The target is a bacterial helix-turn-helix transcriptional regulator: MDKEKLLKKFGEKVKLKRAELKLSQEELAFKCGFDRTYISLVERGLRNTSLSNLSILAEGLNTTISSLTEDL

The starting binder is a nanobody, numbered sequentially along its chain: QVQLQESGGGLVQAGGSLRLSCAVSGISVSTADNYWYRQAPGKQRELVAIIFTSGNIEYADSAKGRFTISRDNTKNTVYLQMDNLKPEDTAVYYCNAEEPDSSYWGQGTQVTVSS

Computed backbone of the complex, before any changes:
């Protein structure tokens, strides 16, 4: 598994879900209790998110961990 | 300054095709994620398609199989090819370019599909 490719693909999944909800990075960060920089880094594949932060992201995106990680 | 200008909208009969263009200046389309959204009268704006900086593409369910997003880095332009158009595709279509710290929108182009 190429870690860089995995993290970039995950970041794209987060962007997709955020765009479907019409949320800015700032709005998603606010919903999740993260700062905007963290969201930006995750979306660009530059941050390897923890399982707990993955759960928080899924809630903020109105989805599940299963759906958010599907087909990675 | 960054500007996005949509074109290619118009009136078309159901089953027809249109190609929308989003001409971008002030940034490179290759450094941004590029989106198409649409907004029908009385409805909320909805996502249609994304092309990421990686070149990966995602479509909304309503667009899958009928619409194709692409970009031309040489012309600094993003396209939306729309085939087999239906009256429910009638909307103002907006392009959007998102960089890490900035988001830019066009003013929209009207697409009207008659039955």
């Amino acid at each position: 598994m190429d870690k860089e490719k995995l993290l970039k693909k995950f970041g794209e999944k987060v962007k997709l879900k955020r765009a479907e909800l019409k949320l800015s990075q700032e709005e998603l960060a606010f919903k999740c209790g993260f700062d905007r920089t963290y969201i930006s880094l995750v979306e660009r594949g530059l941050r390897n998110t923890s399982l707990s932060n993955l759960s928080i992201l899924a809630e903020g995106l109105n989805t599940t961990i299963s759906s958010l990680t599907e087909d990675l | 300054q960054v500007q996005l200008q949509e074109s290619g909208g118009g009136l078309v009969q159901a089953g027809g095709s249109l190609r929308l263009s989003c001409a971008v200046s002030g940034i490179s389309v290759s450094t941004a994620d590029n989106y198409w959204y649409r907004q029908a009268p009385g409805k909320q704006r909805e996502l249609v398609a994304i092309i990421f900086t990686s070149g990966n593409i995602e479509y909304a369910d309503s667009a899958k199989g009928r619409f194709t997003i692409s970009r031309d880095n040489t012309k600094n332009t993003v396209y939306l090819q729309m085939d087999n158009l239906k009256p429910e595709d009638t909307a103002v279509y907006y392009c959007n370019a998102e960089e890490p710290d900035s988001s830019y929108w066009g003013q929209g182009t009207q697409v009207t599909v008659s039955s």

The site is largely helical and rich in charge. One stretch of the target presents Lys8, Lys9, Glu12, Lys15, Leu16, Arg18, Ala19 and Glu20, followed by Lys22 in a loop, while Arg36, Ser40 and Arg44 lie further along the chain. All structures and outcomes here are computed rather than measured, with each effect judged by comparing predicted interfaces. Every variant is built on the best design so far, called the reference.

What happens when the binder's Tyr35 goes to Leu, Phe52 to Ile and Ser102 to Arg? Tyr35 in CDR1 rests on the target's Ala19, Phe52 in CDR2 lies against Glu12 and Lys15, and Ser102 in CDR3 has no lasting contact. The variant scores far below the reference and cannot be placed reliably. Losing both aromatic rings may cost packing, but the edits cannot be separated.

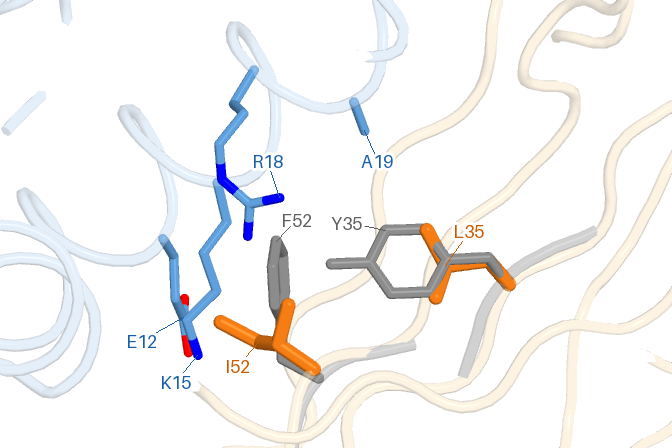
Tyr35 to Leu and Phe52 to Ile are overlaid on the earlier pose, with old side chains gray, new ones orange and the target's Glu12, Lys15, Arg18 and Ala19 blue. The close-ups each come from a single predicted structure, whose polar contacts are dashed; the description keeps to bonds found in a majority of the models.

How does Glu98 to Asp fare? This CDR3 glutamate forms a salt bridge with the target's Arg18 and sits near the like-charged Glu43. The variant underperforms in silico by a wide margin, and its position is uncertain. Aspartate keeps the charge but is one carbon shorter, so reach probably matters.

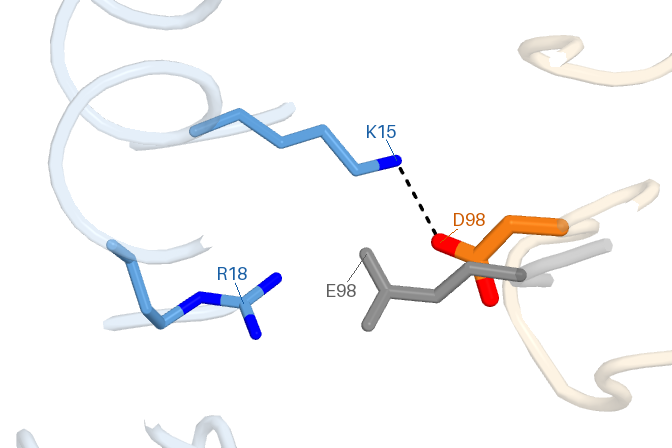
Glu98 to Asp is shown with the target's Lys15 and Arg18.

What about Thr53 to Asp, Glu99 to Asp and Asp101 to Tyr together? Of the old residues, only Asp101 in CDR3 engages the target, through a salt bridge to Arg36. This variant outperforms the reference in silico, and all three edits carry forward. Asp53 in CDR2 pairs with the target's Lys8 despite nearby Glu12, Tyr101 makes a backbone hydrogen bond to Arg36, and Asp99 has no steady partner. The new charge pair may help, though no edit is isolated.

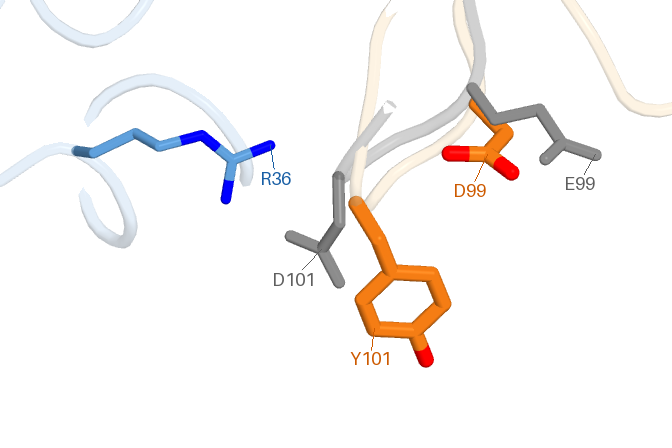
Asp101 to Tyr and Glu99 to Asp are shown with the target's Arg36.

What does Phe52 to Asn do? The ring lies against the target's Glu12 and Lys15. The variant falls far below the reference, without a dependable placement. A small polar amide probably cannot replace a broad ring against the carbon stems of those side chains.

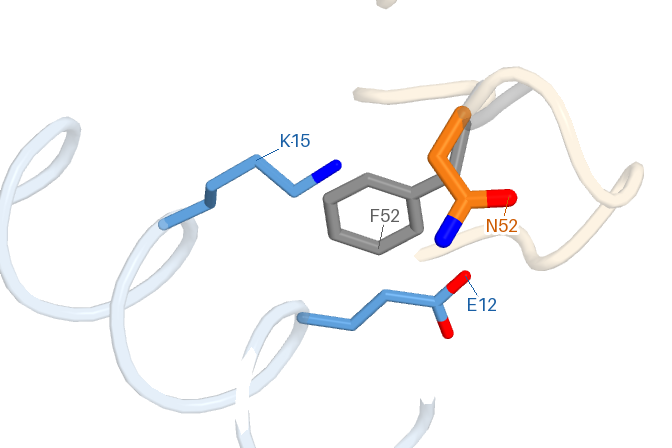
Phe52 to Asn is overlaid on the earlier pose beside the target's Glu12 and Lys15.

And Asn56 to Tyr? This CDR2 asparagine hydrogen-bonds to the target's Glu12. The variant scores below the reference, and its docking is unclear. Tyrosine can also donate a hydrogen bond, but its bulk may fit poorly here.

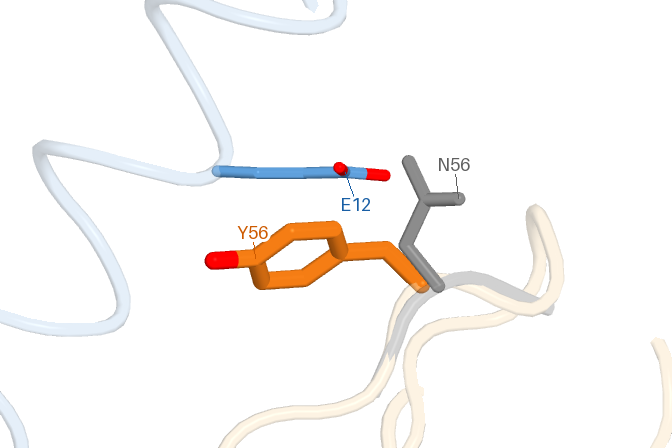
Asn56 to Tyr is overlaid on the earlier pose beside the target's Glu12.

What follows from Asp33 to Pro with Ser54 to His? Asp33 in CDR1 lies against the target's Lys15 and forms a salt bridge with it, while Ser54 in CDR2 hydrogen-bonds to Glu12. The pair underperforms heavily in silico and yields no trustworthy arrangement. Proline removes a charge and constrains the backbone, and histidine is much larger than serine, so either could be responsible.

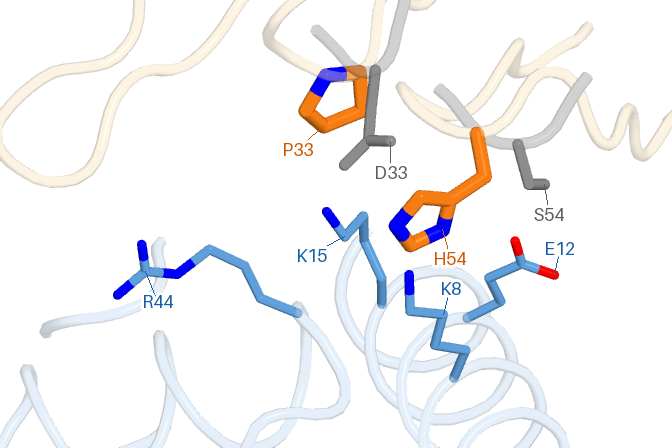
Ser54 to His and Asp33 to Pro are shown with the target's Lys8, Glu12, Lys15 and Arg44.

How does the binder respond to Tyr35 to Ile, Phe52 to Gly and Glu58 to Tyr? The old residues touch the target's Ala19, its Glu12 and Lys15, and its Leu16, respectively. The result is far below the reference, with no settled pose. Removing the side chain at 52 is a plausible cause, though the other edits may contribute.

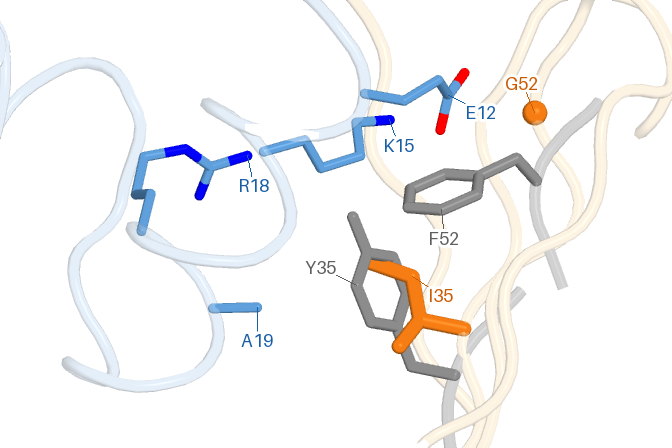
Tyr35 to Ile and Phe52 to Gly are shown with the target's Glu12, Lys15, Arg18 and Ala19.

What does Phe52 to Ile do alone, in place of the ring on the target's Glu12 and Lys15? It scores below the reference. The pose shifts, and Ile52 lies against Lys15 and Ala19. The binder's Tyr35 and Leu47 leave Ala19, while Asp33 and Tyr35 gain polar contacts with Arg18. Hydrophobic character alone seems insufficient, and the ring's shape may help position the binder.

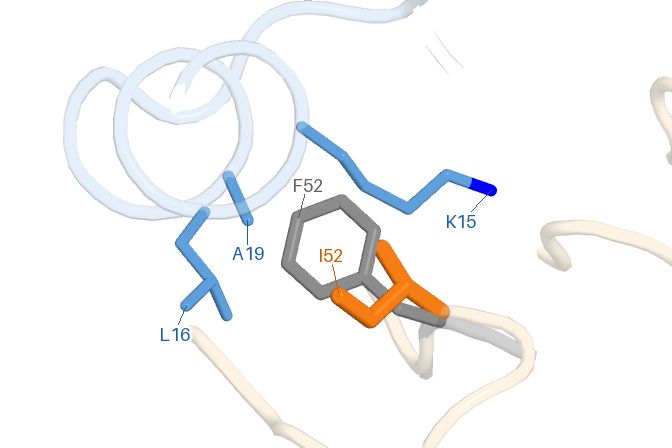
Phe52 to Ile is shown with the old binder laid onto the new pose, beside the target's Lys15, Leu16 and Ala19.

What comes of Tyr35 to Lys, where the binder rests on the target's Ala19? The variant outperforms the reference in silico by a large margin and replaces it. Lys35 still touches Ala19, although it brings a like charge near Arg18. In the framework, Tyr37 gains a hydrogen bond to the backbone of Ala19 and Arg45 a backbone hydrogen bond to Lys22, while Ile50 loses its packing on Leu16 and Pro100 its bond to Ser40. A long, slender side chain may let the framework settle closer, since charge does not explain the gain.

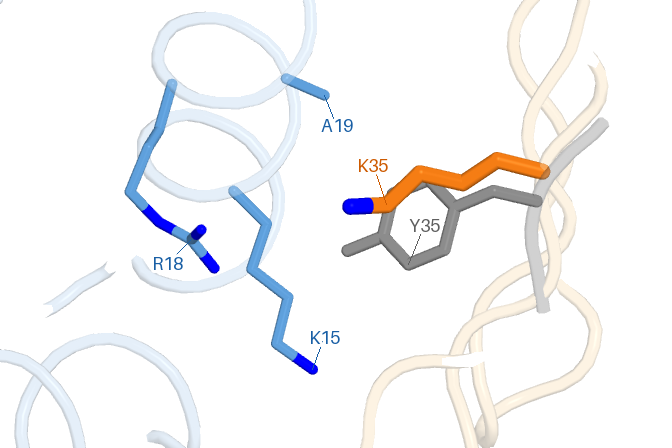
Tyr35 to Lys is shown with the target's Lys15, Arg18 and Ala19.

What if Asp53 goes to Ser, Ser54 to Asp and Pro100 to Trp? Asp53 now pairs with the target's Lys8 and Lys15, and Ser54 bonds to Glu12. Pro100 in CDR3 lies on Arg44 and makes a backbone hydrogen bond to Arg36. This variant scores far below the reference. Trp100 keeps the proline's contacts, but Ser53 has no partner and Asp54 puts a negative charge beside Glu12. The loss therefore probably arises in CDR2.

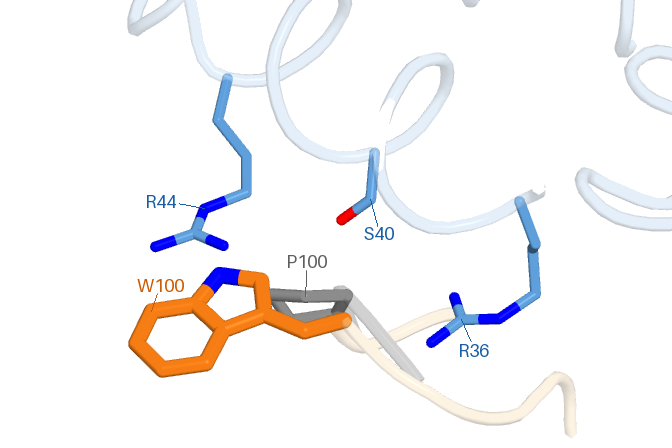
Pro100 to Trp is shown with the target's Arg36, Ser40 and Arg44.

How do Ile50 to Phe, Asp53 to His and Ser54 to Lys combine? In CDR2, Ile50 only grazes the target's Leu16, Asp53 pairs with Lys8 and Lys15, and Ser54 bonds to Glu12. The variant underperforms sharply in silico and cannot be positioned with confidence. Removing an acid and adding a base near target lysines may be unfavorable, as may the extra bulk.

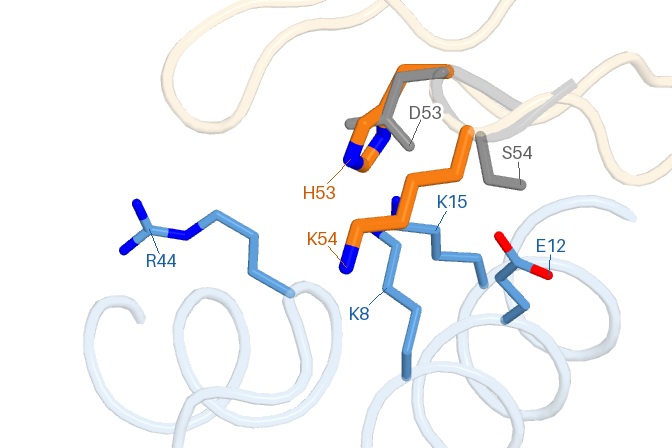
Asp53 to His and Ser54 to Lys are overlaid on the earlier pose beside the target's Lys8, Glu12, Lys15 and Arg44.

What of Phe52 to Trp, Asp53 to Ala and Asn56 to Asp? Phe52 covers the target's Glu12 and Lys15, Asp53 pairs with Lys8 and Lys15, and Asn56 bonds to Glu12. The combination lands far below the reference, with its placement unresolved. An oversized ring or the lost salt bridges could account for this, but no single edit can be blamed.

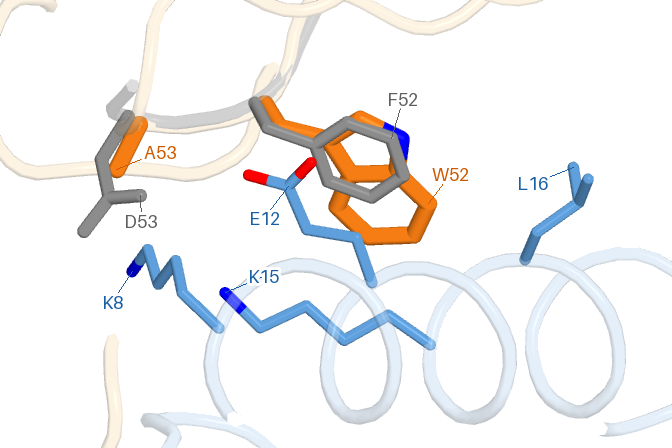
Phe52 to Trp and Asp53 to Ala are overlaid on the earlier pose beside the target's Lys8, Glu12, Lys15 and Leu16.

What is the effect of Lys35 to Ala? The lysine touches the target's Ala19 and sits near the like charge of Arg18. The variant scores far below the reference. Ala35 makes no steady contact, and the framework's hydrogen bonds to Ala19 and Lys22 vanish, while the binder's Thr31 and Asp33 engage Arg44. Keeping a side chain that reaches Ala19 appears to matter more than relieving repulsion.

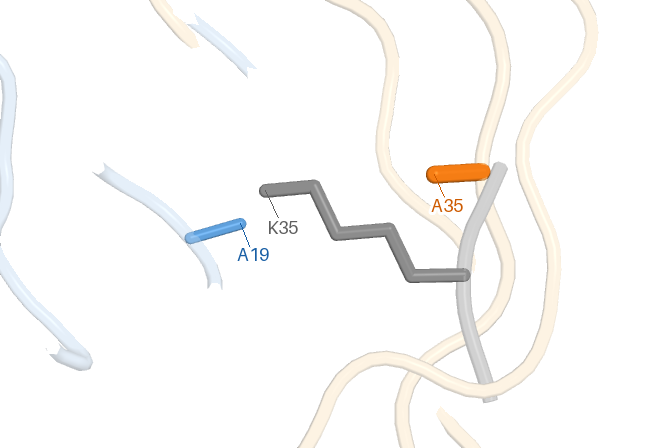
Lys35 to Ala is shown with the target's Ala19.

What happens with Lys35 to Tyr, Asp53 to Thr and Tyr101 to Asp, which restore the starting residues? Lys35 touches the target's Ala19, Asp53 pairs with Lys8 and Lys15, and Tyr101 only brushes Arg36. In silico, the variant greatly underperforms. Tyr35 rests on Ala19, but Thr53 and Asp101 find no partners, and Tyr37 loses its hydrogen bond. This agrees with the earlier comparison of lysine and tyrosine at 35, although the lost salt bridges may also count.

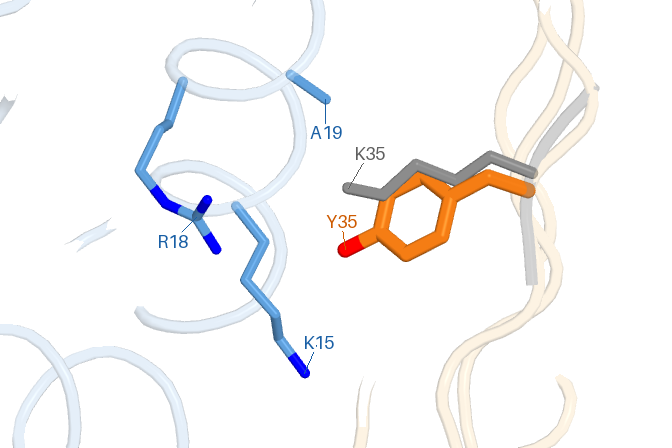
Lys35 to Tyr is shown with the target's Lys15, Arg18 and Ala19.

How do Asn56 to Asp and Pro100 to Arg fare together? Asn56 bonds to the target's Glu12, while Pro100 lies on Arg44 and makes a backbone hydrogen bond to Arg36. The variant scores above the reference, and both edits are kept. Asp56 forms a salt bridge with Lys9 and lies against Glu12, and Arg100 preserves the proline's contacts. Each sits near a like charge, so the new bridge is a likely benefit, though neither edit is tested alone.

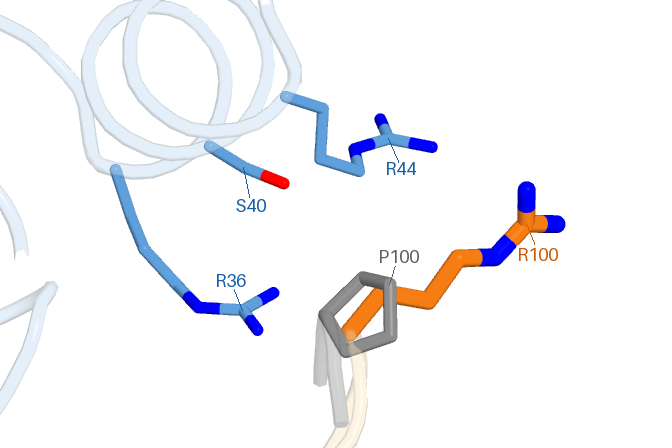
Pro100 to Arg is shown with the target's Arg36, Ser40 and Arg44.

What about Ser54 to Lys, Asp56 to Tyr and Glu58 to Phe? In CDR2, Ser54 bonds to the target's Glu12, Asp56 pairs with Lys9, and Glu58 rests on Leu16. The variant scores far below the reference, and no reliable pose emerges. All three edits add bulk and two remove acids, which may suit this lysine-rich helix poorly.

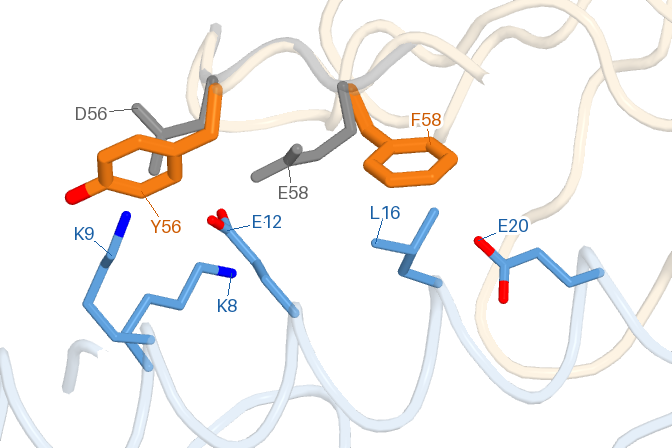
Asp56 to Tyr and Glu58 to Phe are overlaid on the earlier pose beside the target's Lys8, Lys9, Glu12, Leu16 and Glu20.

The best design overall carries Tyr35 to Lys, Thr53 to Asp, Asn56 to Asp, Glu99 to Asp, Pro100 to Arg and Asp101 to Tyr. It scores far above the start, and its interface is confidently predicted.

Its sequence is: QVQLQESGGGLVQAGGSLRLSCAVSGISVSTADNKWYRQAPGKQRELVAIIFDSGDIEYADSAKGRFTISRDNTKNTVYLQMDNLKPEDTAVYYCNAEDRYSSYWGQGTQVTVSS

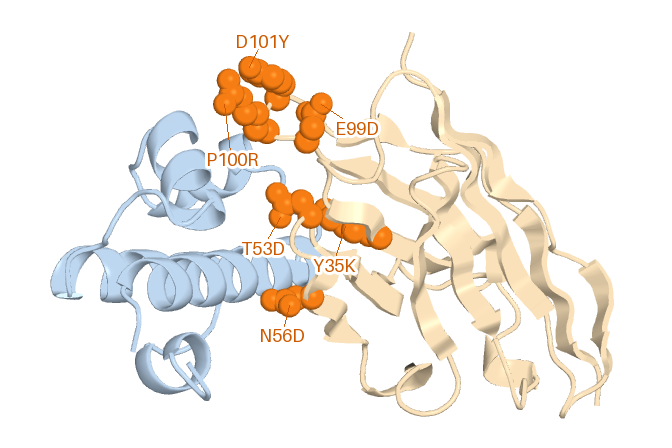
The whole final complex shows the target in pale blue and the binder in pale orange, with side chains that differ from the start as orange spheres.

Against this target, the predictions favor acids that meet its basic residues: the binder's Asp53 at Lys8, Asp56 at Lys9, Asp33 at Lys15 and Glu98 at Arg18. They also favor a phenylalanine at 52 across Glu12 and Lys15, and a long, slender lysine at 35 over Ala19, with the framework's Tyr37, Arg45 and Leu47 engaging the stretch from Ala19 to Lys22. Single edits support the choices at 35, 52 and 98 most directly. Ser54 supplies a small hydrogen-bond donor for Glu12, while positions 100 and 101 meet Arg36 through backbone hydrogen bonds, leaving their side-chain needs less certain.

The predictions argue against shortening Glu98, replacing Phe52, shrinking Lys35 to alanine or putting tyrosine at 56. On evidence from combined edits only, they also discourage removing the acid at 53 or placing bulk or charge at 54.